Researcher: The target is a dehydratase from Halopseudomonas: METGCESLAIRQSEEFMRYFDDISPGEMLTLGPRPLTEEDSLRFCNEFDRLPVQLDPTQADNSIYGQLIASGLHTLSLTASIVVDGFLMQTSMTGASGMENVRWHRPVTLPNSLSVRVSVLEKKPPKPGKSYGVVKCKLETSDQNGELVMSATVDYLLAVRA

The starting nanobody, numbered sequentially, is: QVQLVESGGGLVQPGGSLRLSCAASGSVSDIKGRGWYRQAPGEQRESVASMNEDGSPYYADSVKGRFTISRDNAKNTVALQMNSLKPEDTAVYYCHALEEDGDEVNDYWGQGTQVTVSS

Co-folded model of the target and the binder:
């Protein structure tokens, strides 16, 4: 029965859904890679971050970076997207309560390919009356050469199994 | 650098018990997670038991009620008591620790200890 329901793929995701108690402290995942083209970067920067070093090759050549670079805000958004697609969509995630210590370690040249390592730093069980706990993760984004370009700490809210 | 040293593996009959121990040494500053993984031939390494920073244990469904993880902070050790062992528990067991180092995370693995459950 293949009536366009994507039933096998959806059922596999639901059958592998990870609730709060299914996440192990100390767990690590590597996600991606995801390409970042110059076209994608220009589109993002023209809408959200219109800096010359990100849009104009001549001005970028004269900058401290010496070449056109991606926006740090774009790198952050792509990091979130990679983590959603590769991890959070397979969990009972109901939200995120904060992002801390966002650091950009290296410029991202174009084109590039980004990978994210997710590490479960600690878990905080649900407070009385709540059906979710907190999973605190470190996100580490690397470029196509394996060099760290961005890191952040995020608190994800995951439901406990009913 | 953190070094993990495992002990306690061996051969046991089904229904028997073993206790694994893992001592951590070296420059131990901010260990976030410690636990045990196992890998049978031809399979992916899987989490067995882990301990949250606050001391709360977490277990794979296949071992709940049979295995107990514990720690001794004074000796910087983590142990795994394995009771009611089954042939399916046969694997190399690895100690694991996660360290937060500034903006980065490092993980450490022991060399592994063989557990064989055979009649």

Modeller: All structures and binding effects here are computed, not measured.

Researcher: Does binding get better or worse with the nanobody's N52->P and L98->Q?

Modeller: Much worse, most likely. In CDR2, N52 contacts target P25 and hydrogen-bonds to the K123 backbone; in CDR3, L98 rests against target G26 and M28. The mutant has no reliable pose. Proline cannot donate that bond and glutamine is more polar than leucine, so either could be responsible.

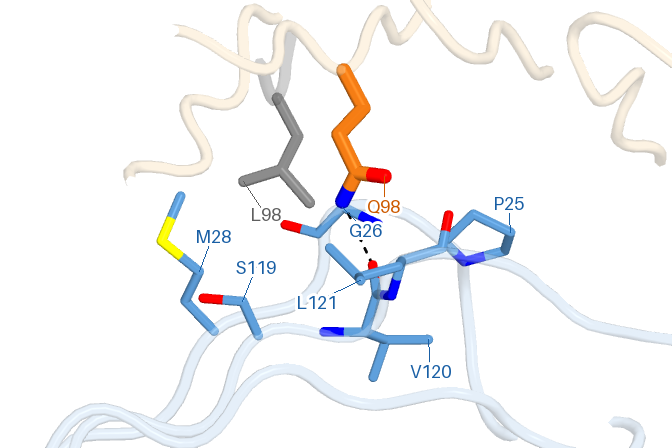
L98->Q near target G26, M28 and L121, with the old side chain gray, the new one orange and target residues blue. Here and below, any dashes link polar atoms that lie close in one sampled model; the discussion ignores those that don't recur across predictions.

Researcher: If the binder carried D54->S and E104->R, would it bind more strongly?

Modeller: No, it is predicted to weaken sharply. In CDR2, position 54 goes from grazing target P125 to grazing K123. In CDR3, arginine keeps contact with target L148 and removes a like-charge pairing with E140. That looks helpful, so the contacts don't explain the loss.

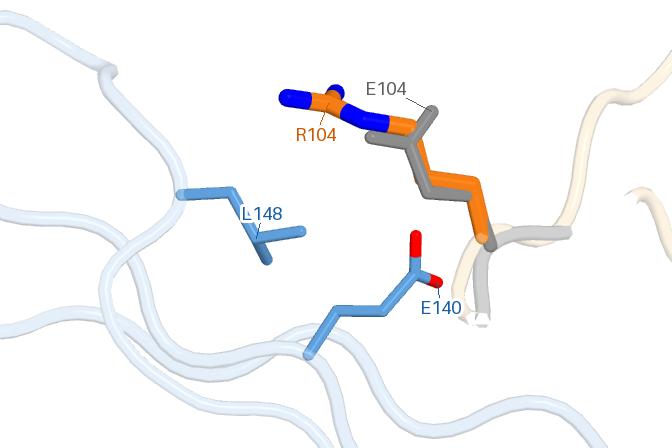
E104->R beside target E140 and L148.

Researcher: Do S56->N and P57->A tend to improve or spoil binding?

Modeller: They spoil it badly in the prediction, leaving no dependable pose. Neither original CDR2 residue steadily touches the target. Losing proline's rigidity might loosen the loop.

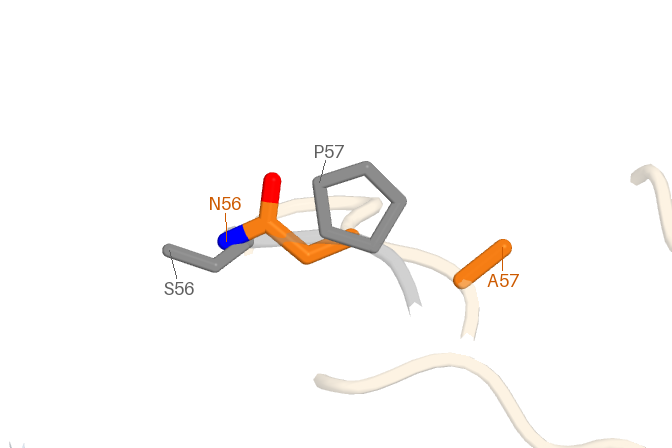
S56->N and P57->A, with no target residue close enough to draw.

Researcher: Is binding impaired by G102->L and D107->H?

Modeller: Yes, severely, as modelled. In the parent sequence's CDR3, G102 brushes target K138 and D107 lies against M28; the mutant's placement is uncertain. The loop may need glycine's flexibility, though histidine could also be responsible.

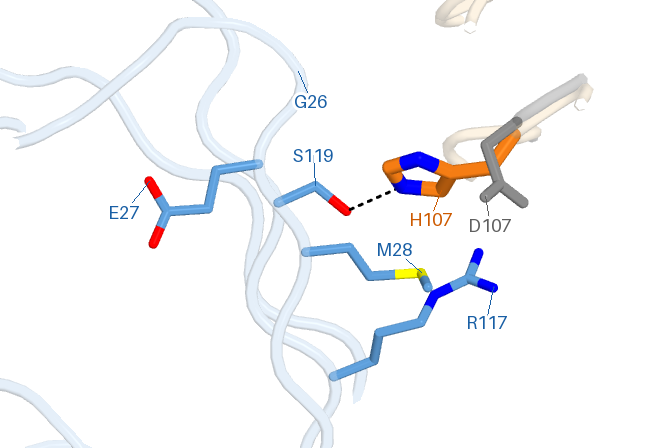
D107->H near target G26, M28 and R117.

Researcher: What do D54->S and D107->Q do to affinity?

Modeller: They lower predicted affinity greatly. No trustworthy pose shows what becomes of their contacts with target P125 and M28. Both mutants containing D54->S fare poorly, which casts suspicion on it without isolating it.

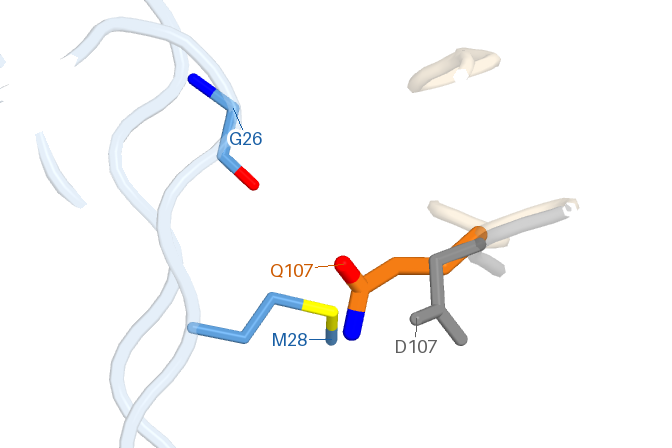
D107->Q near target G26 and M28, overlaid on the parent sequence's pose.

Researcher: Is binding better or worse with S50->Y and N52->F?

Modeller: Far worse, most likely, with no convincing pose. Both original CDR2 residues sit against target P25. Two aromatic rings may crowd that spot, and phenylalanine cannot make asparagine's hydrogen bond to the target's K123 backbone.

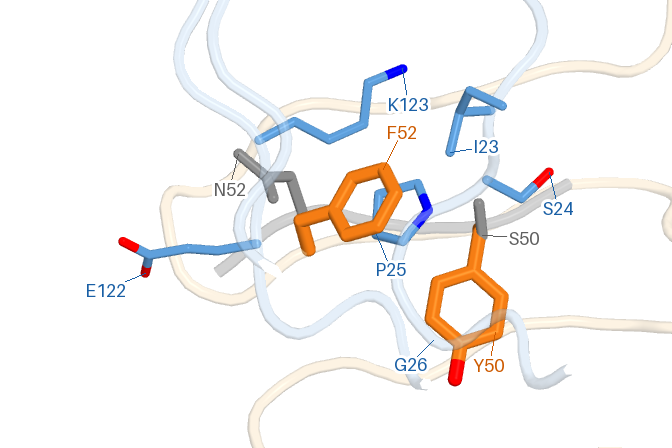
S50->Y and N52->F near target P25 and K123, overlaid on the parent sequence's pose.

Researcher: Would G33->Y with S50->M strengthen binding?

Modeller: No, it is expected to weaken considerably. In CDR1, G33 only skims target P25 and G26; tyrosine presses against both and hydrogen-bonds to the P25 backbone. M50 keeps its P25 contact. However, binder K32 and E100 lose target L121, and N52 loses P25, so the added bulk may displace its neighbours.

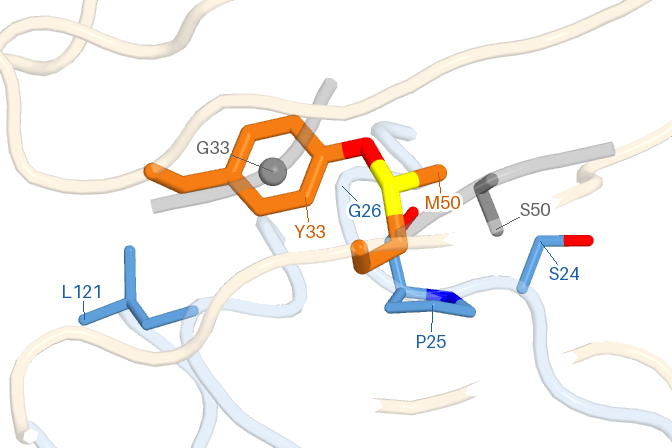
G33->Y and S50->M near target P25, G26 and L121.

Researcher: Do Y58->M and E100->L improve or spoil binding?

Modeller: Seemingly neither, by prediction. The pose changes, with CDR2 position 58 moving from target P25 and K123 to E27 and L29. In CDR3, leucine keeps target L121 but loses the salt bridge to K138. The new contacts may offset the losses, and the parent sequence stays.

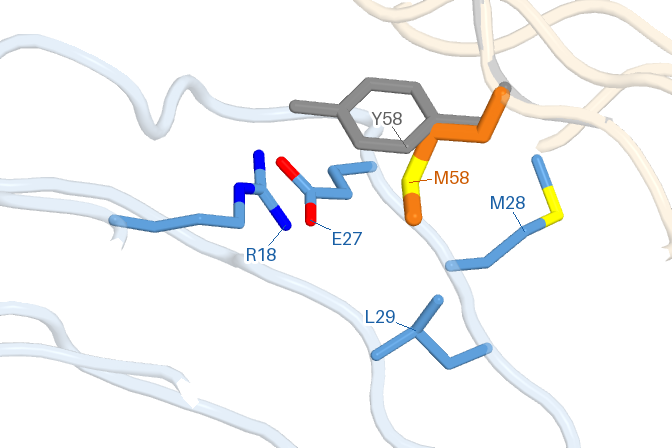
Y58->M near target E27, M28 and L29, with the old binder overlaid on the new pose.

Researcher: Do L98->M and V105->L impair binding?

Modeller: Yes, the predicted loss is large. M98 keeps target G26 and M28 and adds L121. In CDR3, L105 retains the backbone hydrogen bonds to target R117 and E140 but trades S119 for L121. Binder K32 and E100 lose L121, suggesting the longer side chains compete with them for it.

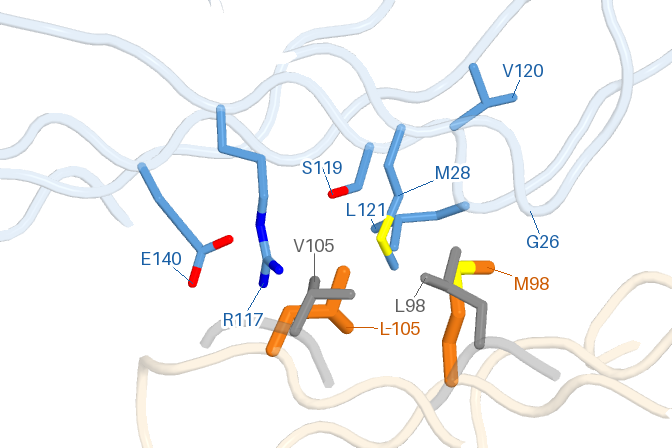
L98->M and V105->L near target M28, S119 and L121.

Researcher: How do S50->G and D103->S affect affinity?

Modeller: Computed affinity falls steeply. Glycine gives up target P25. In CDR3, binder D103 forms a salt bridge with target R103 and contacts H105; serine exchanges both for a backbone hydrogen bond to K138. Either loss could matter.

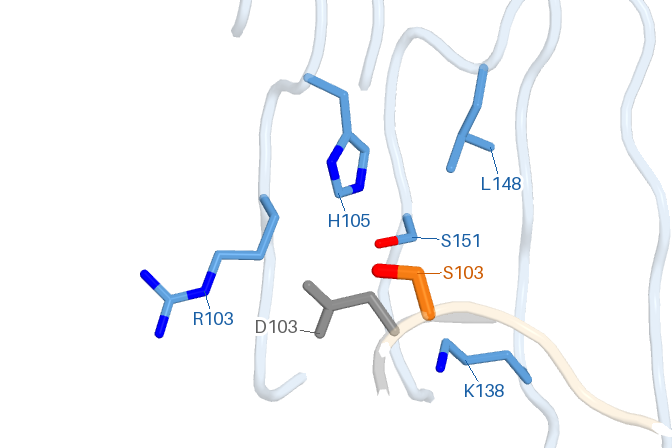
D103->S near target R103, H105 and K138.

Researcher: Does binding get better or worse with R34->M and N52->S?

Modeller: Better, most likely. Position 34 in CDR1 has no steady target contact either way. S52 keeps target P25 and the hydrogen bond to the K123 backbone. Binder S50 gains a hydrogen bond to target S24, and S56 one to the K123 backbone, although Y58 loses its contacts. The smaller serine may let CDR2 settle differently, but methionine could contribute indirectly. This becomes the parent sequence.

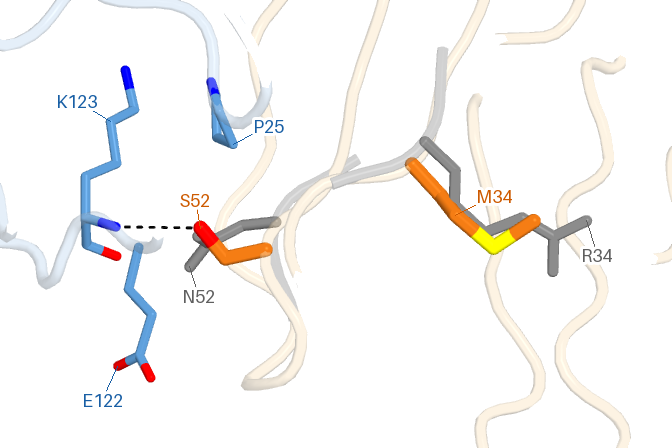
R34->M and N52->S, with target P25, E122 and K123.

Researcher: Would adding G33->V and E104->R strengthen binding?

Modeller: Yes, it is predicted to get stronger. Valine turns glycine's glancing contacts with target P25, G26 and L121 into close ones, plausibly filling space without tyrosine's bulk. R104 keeps target L148 and removes the repulsion with E140. Arginine also appeared in a losing mutant, so its share is uncertain. Both substitutions are carried forward.

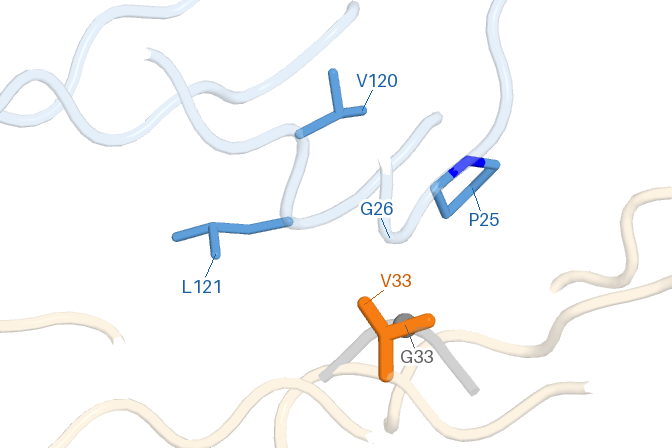
G33->V beside target P25, G26 and L121.

Researcher: Do V33->D and D54->Y tend to improve or spoil binding?

Modeller: They are expected to spoil it badly, and no credible pose emerges. Tyrosine would remove D54's like-charge pairing with target E122, but adds bulk. Aspartate puts a charge against nonpolar target P25 and L121, which is probably costly.

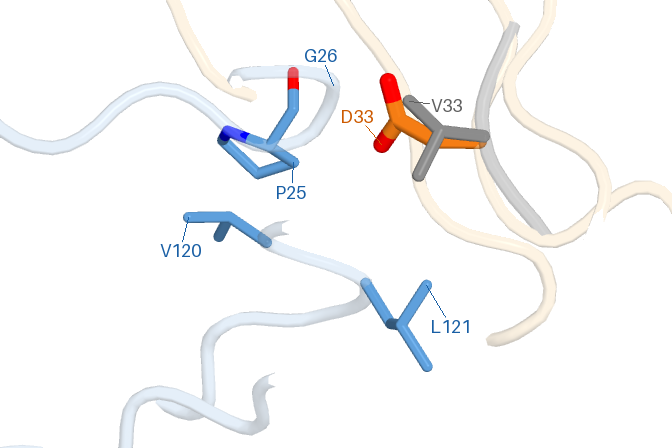
V33->D near target P25, G26 and L121, overlaid on the parent sequence's pose.

Researcher: Is binding impaired by K32->M and R104->P?

Modeller: Yes, heavily, in the prediction. In CDR1, methionine keeps lysine's contact with target L121. Proline only skims target L148, R117 and E140, and may strain the backbone beside binder V105, which hydrogen-bonds to the target.

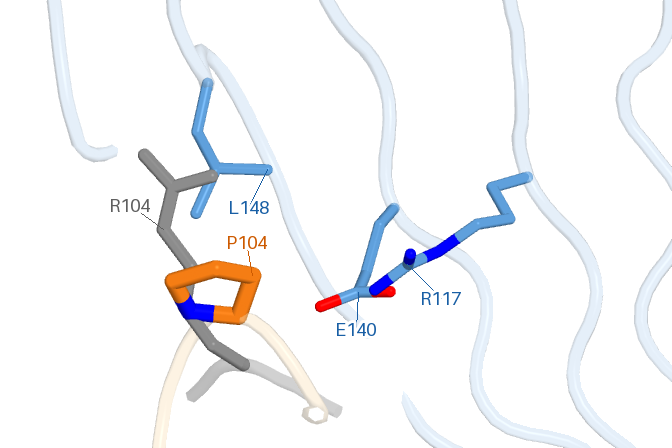
R104->P near target R117, E140 and L148.

Researcher: What do K32->V and D107->Q do to affinity?

Modeller: Nothing meaningful; predicted affinity holds steady. Valine hardly reaches target L121, while glutamine preserves the M28 contact. Binder V105 gains target M28 as L98 loses it. Q107 is tolerable here, adding to the suspicion of D54->S in their earlier pairing. The parent sequence stays.

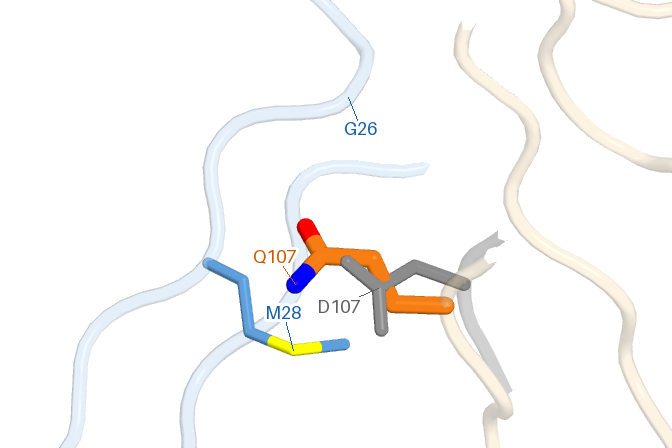
D107->Q beside target G26 and M28.

Researcher: Which design is best overall?

Modeller: The one carrying G33->V, R34->M, N52->S and E104->R. It is predicted to bind far better than the start, with a confidently modelled interface: QVQLVESGGGLVQPGGSLRLSCAASGSVSDIKVMGWYRQAPGEQRESVASMSEDGSPYYADSVKGRFTISRDNAKNTVALQMNSLKPEDTAVYYCHALEEDGDRVNDYWGQGTQVTVSS

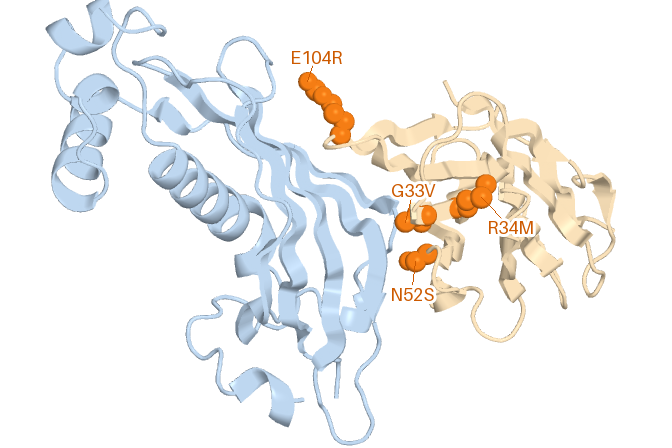
The final complex, with the target pale blue, the binder pale orange and the substituted side chains as orange spheres.

Researcher: What does this target want from a binder?

Modeller: The predictions favor compact nonpolar side chains against target P25, G26, M28 and L121, supplied by binder V33 and L98, with K32 also reaching L121. They favor small polar residues nearby: binder S47 hydrogen-bonds to target S24, and S50 and S52 now bond to the P25 and L121 backbones. Binder Y58 covers target I23 to P25.

In CDR3, the favored design keeps V105's backbone bonds to target R117 and E140, E100's salt bridge to target K138, D103 against target H105 and R104 against target L148.

The predictions disfavor mutants with bulk at binder positions 33, 50 or 52, charge at 33, proline at 52 or 104, longer side chains at 98 and 105, or replacements for D54. Because substitutions came in pairs, each single-position preference remains an inference.